Student: The target is the AraC effector-binding domain-containing protein from Paenibacillaceae: MVEVRIEKKTAFKIVGRKTWVGQDNESFGQFWEECKNEGLLDVFESIRKNSPDTVTKSNAIGVSCVENDPSKRDFYFYVATECDCCPEGFDLEEYTVPASEWAIFQNYGEIPNALIEAELYAFKEWLPNSPYIHANVPEIEAYPPSKKSEKGFSCEFWLPIKEKK

The starting design is this 76-residue minibinder: SSREAFELAYGEPGAAQMLLKTLRRAVALKGAALDPDFADEMMDRIERMVENRARSLENVRELFAEYEERVAELEQ

The predicted pose of the binder on its target:
């Protein structure tokens, strides 16, 4: 069952790899394969060991840069981790996630379906019946630690919100 | 683990999943503003596709093309 909480967060920085998501998404698999081959998630784990405090409580996050027009098809997507700047010896992209109020949709279960369910609930049911609109800030997909007593994985969809008017 | 969940989210079939997320957002924000009944129909089809685990890249592309054709008609 999808649970919702609303939290204000300050701006924070990420480092990672980005790809242009557009009409031809066949290249996304190639992008992810390249990220794996360069050991990107190992780099993220090293960064987290040296800087364990994070806004998202996640080793890696997905960031959809839809701030200009969230209804458009094309946007940059980051595979990233929180960090103030690219560590020496790496060639990673830097990006600043703006301060925002967030509606955070938490789910547990089989990935990717649990994440998709949270996103569907956010856009189909929650947002239209709320006093909020999309804040034109990137969207975040986060993966905080799972509880030991539960099967499946913890995941969160972070919807940037602002009040209507 | 956080790493394991991330790998599952963006692995196979990541291209279809990413395109479906794009379509869902477009339907919910732009589609609904143009034609709420059509947007409701599209969201129901997306939901059933997810529930049935029927989200191949070809299937999502076909659904997205249907959405874009309808939007083009409504914007004329």
């Amino acid at each position: 069952m999808v649970e919702v909480r609303i939290e204000k967060k300050t701006a924070f920085k990420i480092v990672g790899r980005k790809t242009w998501v557009g009409q031809d998404n066949e290249s996304f698999g190639q992008f992810w394969e390249e990220c794996k081959n360069e050991g990107l998630l190992d780099v993220f784990e090293s960064i987290r060991k040296n800087s364990p405090d994070t806004v998202t409580k996640s080793n890696a996050i997905g960031v959809s840069c839809v701030e200009n027009d969230p209804s458009k098809r094309d946007f940059y997507f980051y595979v990233a981790t929180e960090c103030d700047c690219c560590p020496e010896g790496f060639d990673l992209e830097e990006y600043t996630v703006p301060a925002s109020e967030w509606a955070i949709f938490q789910n547990y279960g089989e990935i990717p379906n649990a994440l998709i369910e949270a996103e569907l609930y956010a856009f189909k049911e929650w947002l239209p019946n709320s006093p909020y609109i999309h804040a034109n800030v990137p969207e975040i997909e986060a993966y905080p630690p799972s509880k030991k007593s539960e099967k499946g994985f913890s995941c969160e969809f972070w919807l940037p919100i602002k009040e209507k008017k | 683990s956080s790493r394991e969940a991330f790998e599952l989210a963006y692995g196979e079939p990541g291209a279809a999943q990413m395109l479906l997320k794009t379509l869902r957002r477009a339907v919910a924000l732009k589609g609904a503003a143009l034609d709420p009944d059509f947007a409701d129909e599209m969201m129901d089809r997306i939901e059933r596709m997810v529930e049935n685990r029927a989200r191949s890249l070809e299937n999502v592309r076909e659904l997205f093309a249907e959405y874009e054709e309808r939007v083009a008609e409504l914007e004329q």

How does it sit?

Tutor: Helix 1 lays F6 and Y10 against a largely aromatic patch that includes the target's W32 and Y143. Helix 2 sets K21, R24 and R25 against the target's E119, E139 and E141, while helices 3 and 4 add further contacts. Every structure and outcome here is a computed prediction, with no measurement behind it.

Student: Assume Y to K at position 10 is introduced. Is binding predicted to drop?

Tutor: Yes, sharply. In the parent, our best design so far, Y10 nestles among the target's F28, W32, F77 and Y143 and hydrogen-bonds to E141 and Y143. With lysine, the binder cannot be placed reliably. A flexible, charged chain probably cannot replace the ring in that pocket.

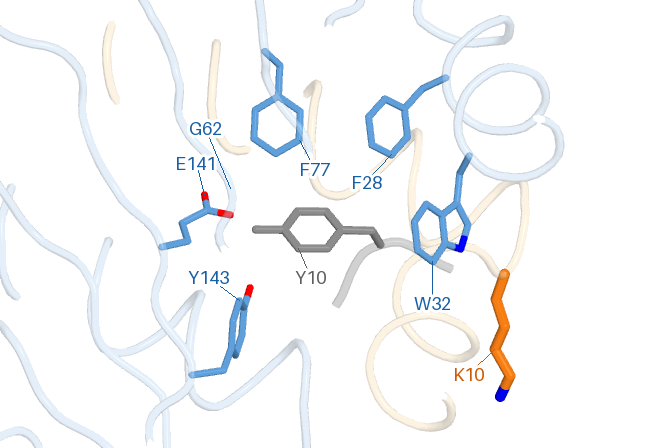
Y to K at position 10, overlaid on the parent's pose near target F28, W32 and Y143, with the old side chain gray, the new one orange and target residues blue. Each close-up shows one of several predicted models, with close polar atoms joined by dashes; the discussion ignores those that don't recur across predictions.

Student: Does T to E at position 22 make the association less stable?

Tutor: Yes, it is predicted to be less stable. This helix 2 threonine rests against the target's R73 and F75. Glutamate keeps both contacts, forms a salt bridge with R73 and hydrogen-bonds to the target's G22 backbone. It also approaches the target's negative D74, which may offset those gains.

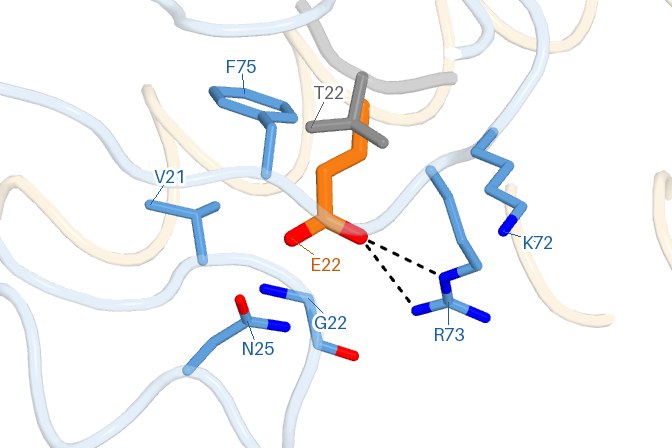
T to E at position 22, beside target G22, R73 and F75.

Student: Do S to A at position 1 and K to E at position 21 together weaken or strengthen the grip?

Tutor: They greatly weaken the predicted grip, leaving no trustworthy pose. The binder's S1 only grazes the target's F153, whereas K21 forms salt bridges with the target's E119 and E141. Repulsion from the reversed charge is the likelier cause, though this step cannot separate the mutations.

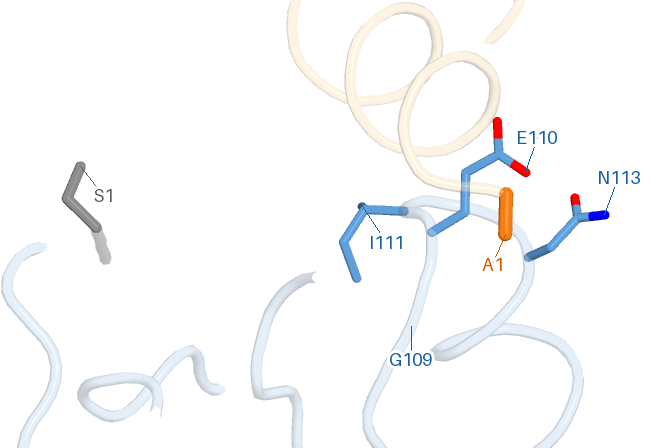
S to A at position 1, overlaid on the parent's pose near target E110 and I111.

Student: Is binding worse or better with R to E at position 61?

Tutor: Neither; the prediction is about level. Helix 4 loses its salt bridges to the target's D24 and E26, while the glutamate hydrogen-bonds to the target's N25 and binder L57 meets that residue too. Those bridges seem replaceable, but the parent stays.

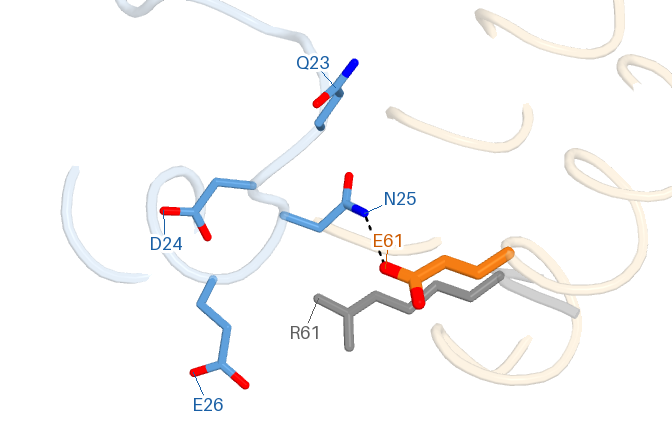
R to E at position 61, beside target D24, N25 and E26.

Student: Suppose we make K to N at position 21 alone. Is binding predicted to fall?

Tutor: Yes, a long way. The short, neutral asparagine scarcely reaches the target's E119 and E141, and the salt bridges vanish. Even without a charge reversal the cost is large, suggesting that this site needs lysine's reach and positive charge.

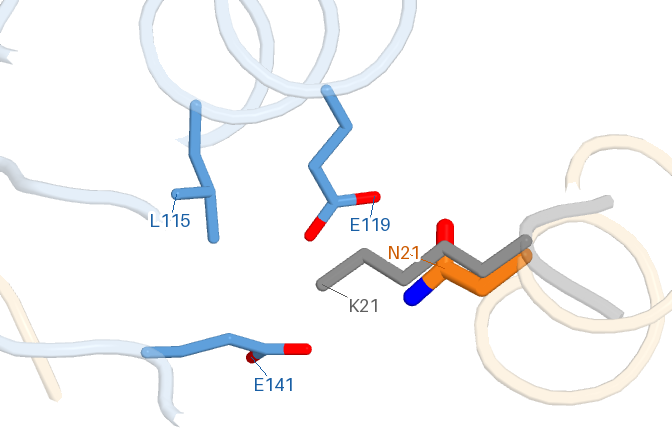
K to N at position 21, near target E119 and E141.

Student: Does E to I at position 7 destabilize the complex?

Tutor: Yes, the modelled complex is less stable. Both side chains lie against the target's W32 and L41, so the more hydrophobic one gains no new partner for helix 1. Binder R61 also loses its hold on the target's D24 and E26, but these contacts don't clearly explain the decline.

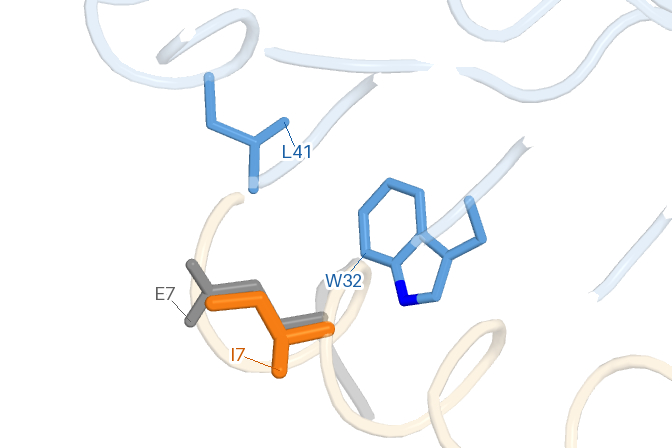
E to I at position 7, beside target W32 and L41.

Student: Would T to W at position 22 loosen or tighten the hold?

Tutor: It is expected to loosen it. Tryptophan meets the same target residues as threonine, R73 and F75, while binder R55 slips off the target's I116. Since glutamate also fares worse here, this spot may prefer a small side chain.

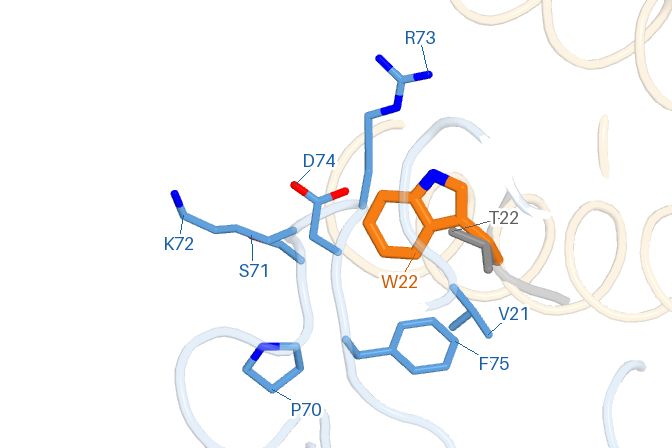
T to W at position 22, beside target R73 and F75.

Student: Is binding better or worse with R to Q at position 25?

Tutor: Far worse, by prediction. The arginine stretches along the target's V66, P70 and F123 and pairs with E139. Glutamine is shorter and uncharged, and no dependable binding arrangement emerges with it.

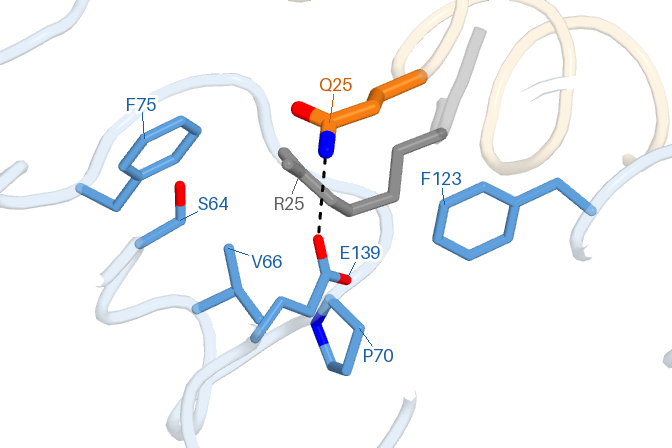
R to Q at position 25, near target V66, F123 and E139.

Student: Assume R to V at position 25 instead. Is binding predicted to drop?

Tutor: Yes, steeply. Of arginine's partners on the target, valine keeps only F123, and binder Y10 and R55 lose hydrogen bonds as well. Neither a polar nor a hydrophobic replacement serves, so arginine's combination of length and charge probably matters.

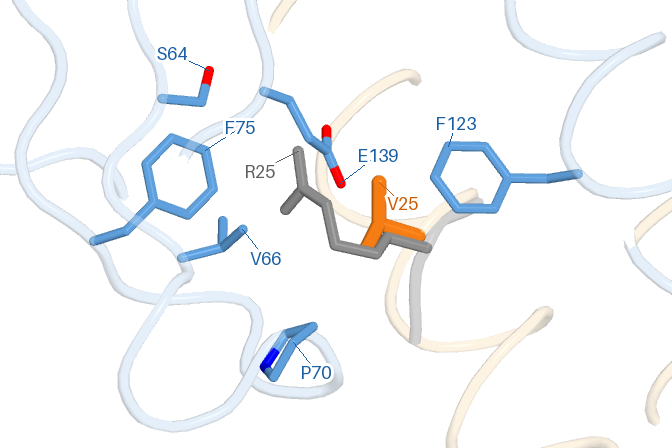
R to V at position 25, near target P70, F123 and E139.

Student: Do F to R at position 6 and F to S at position 64 make the association less stable?

Tutor: Yes, much less stable in the prediction, with no convincing pose. Binder F6 fills a hydrophobic pocket lined by the target's W32, L41, A60, I61, V79 and Y143, while F64 on helix 4 just leans on the target's R73. I suspect the charge placed in that pocket, but neither mutation is tested alone.

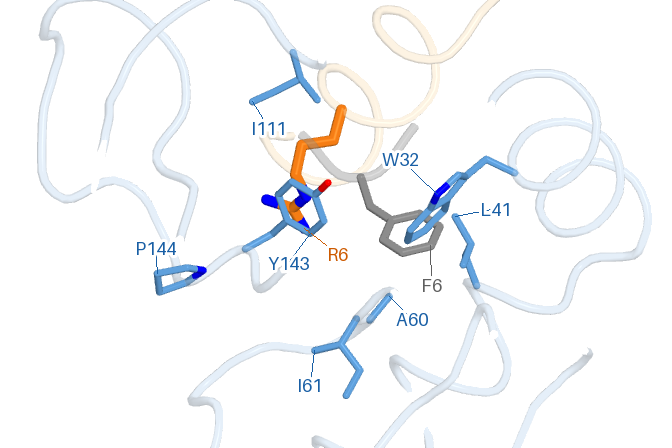
F to R at position 6, near target W32, L41, I61 and Y143.

Student: Do Q to H at position 17 and D to S at position 35 weaken or strengthen the grip?

Tutor: They strengthen the predicted grip, and both enter the parent. Histidine on helix 2 touches the target's P112 and I116, as glutamine does, and loop position 35 has no lasting target contact either way. Binder L20 and R55 gain contacts with that same patch, while R25 loses some packing. The contacts don't settle which mutation helps, or why.

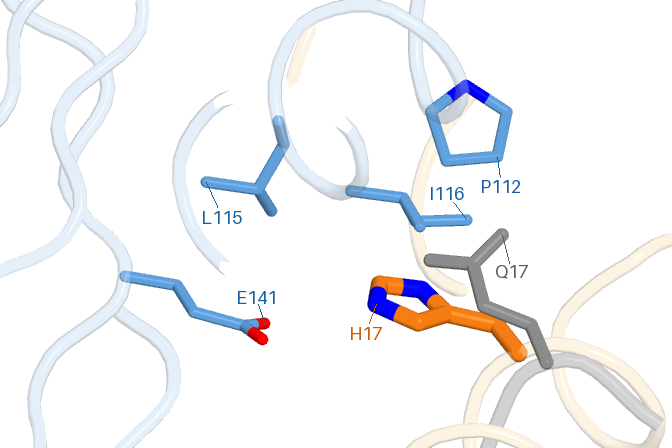
Q to H at position 17, beside target P112 and I116.

Student: Is binding worse or better with R to Y at position 55?

Tutor: It is computed to be better, so we keep the mutation. This loop residue gives up the target's P112, retains its I116 contact and N113 hydrogen bond, and now also lies against N113, as does binder R53. A flat ring with a polar tip plausibly suits this uncharged patch better than arginine.

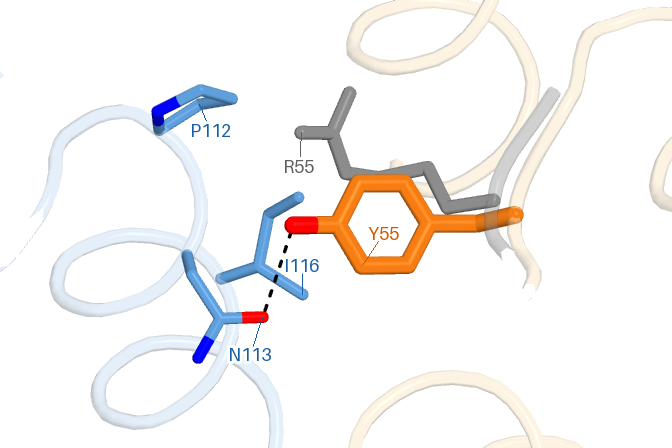
R to Y at position 55, beside target P112, N113 and I116.

Student: Suppose we introduce V to F at position 50 and F to K at position 64. Is binding predicted to fall?

Tutor: Yes, heavily. On helix 3, phenylalanine extends valine's contact with the target's I116 to N113 and L120. At position 64, lysine loses the ring's packing against the target's Q23 and R73 and puts a positive charge near that arginine. Crowding, repulsion or both could be responsible.

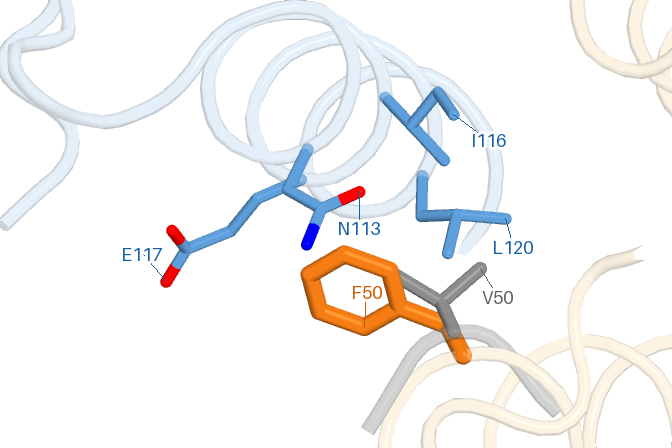
V to F at position 50, near target N113, I116 and L120.

Student: Does R to M at position 24 make the association less stable?

Tutor: No, it is predicted to be more stable, and methionine joins the parent. It gives up a salt bridge to the target's E119 but still lies along E119, L120 and F123. Binder H17 now hydrogen-bonds to E119, and the backbone of binder A15 to the target's N25. The hydrophobic L120 and F123 probably welcome methionine while histidine supplies E119 with a polar partner.

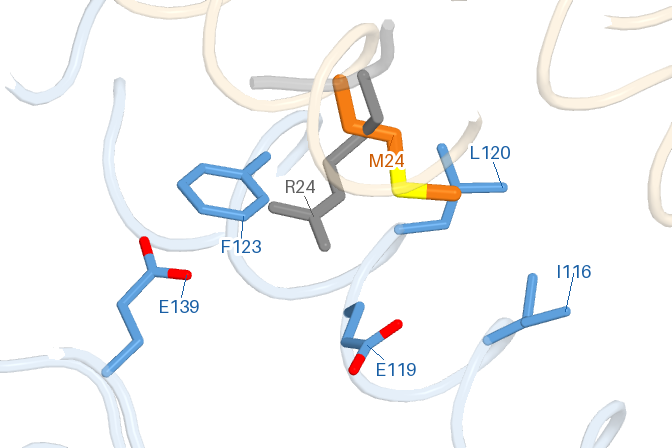
R to M at position 24, beside target E119, L120 and F123.

Student: Do H to Y at position 17 and M to I at position 18 loosen or tighten the hold?

Tutor: Neither; the modelled hold is essentially unchanged, so the parent stays. Tyrosine keeps the hydrogen bond to the target's E119 and also reaches P112 and E141. Isoleucine keeps methionine's contacts with the target's F28 and F77 and adds V21. Helix 3 sheds some packing, perhaps cancelling the gains.

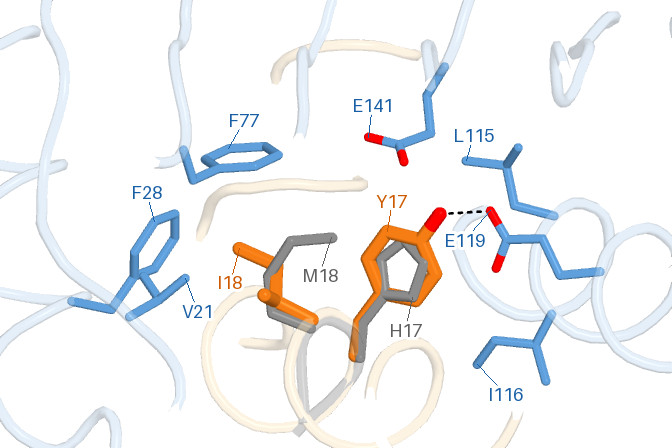
H to Y at position 17 and M to I at position 18, near target F28, F77, I116 and E119.

Student: Is binding worse or better with L to E at position 8 and H to Y at position 17?

Tutor: Neither; it is predicted to stay about the same. Glutamate on helix 1 keeps leucine's contact with the target's I111 but loses F153, while tyrosine makes the same wider contacts as before. Both may be tolerated, or their effects may cancel. Neither is carried forward.

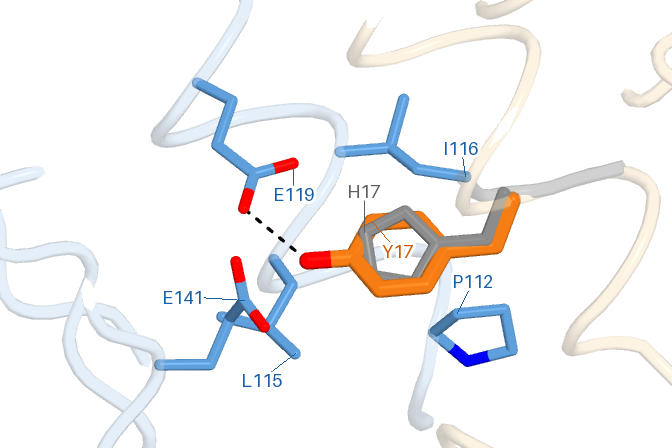
H to Y at position 17, near target P112, I116, E119 and E141.

Student: Which design is best overall?

Tutor: The one carrying Q to H at position 17, R to M at position 24, D to S at position 35 and R to Y at position 55: SSREAFELAYGEPGAAHMLLKTLMRAVALKGAALSPDFADEMMDRIERMVENRAYSLENVRELFAEYEERVAELEQ

Its predicted binding is far better than the starting design's, and its interface is modelled with confidence.

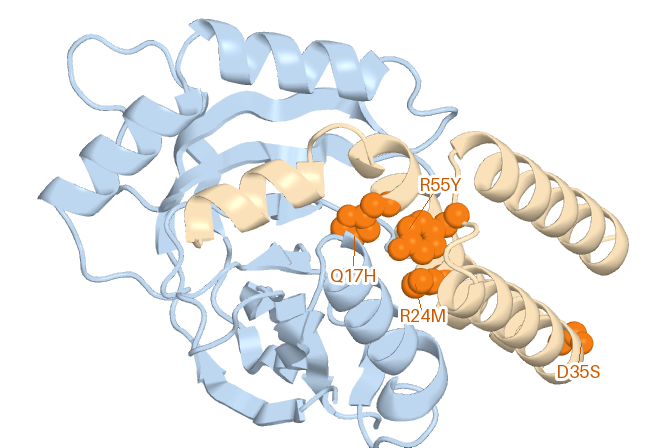
The whole final complex, with the target pale blue, the binder pale orange and side chains that differ from the start as orange spheres.

Student: So what does this target want from a binder?

Tutor: The predictions favor aromatic anchors on helix 1: Y10 for its ring and hydrogen bonds, and probably F6. On helix 2 they favor long, positive K21 and R25 facing the target's E139 and E141, a small residue at position 22, and hydrophobic M24 against the target's L120 and F123. Around the target's I116, they favor Y55 and accommodate a hydrogen-bonding ring at position 17.

They argue against lysine at position 10, isoleucine at position 7, shorter neutral residues at 21 or 25, and combining extra bulk at 50 with a positive charge at 64. Salt bridges need judging individually: those from binder positions 24 and 61 appear dispensable, while those from 21 and 25 look worth protecting.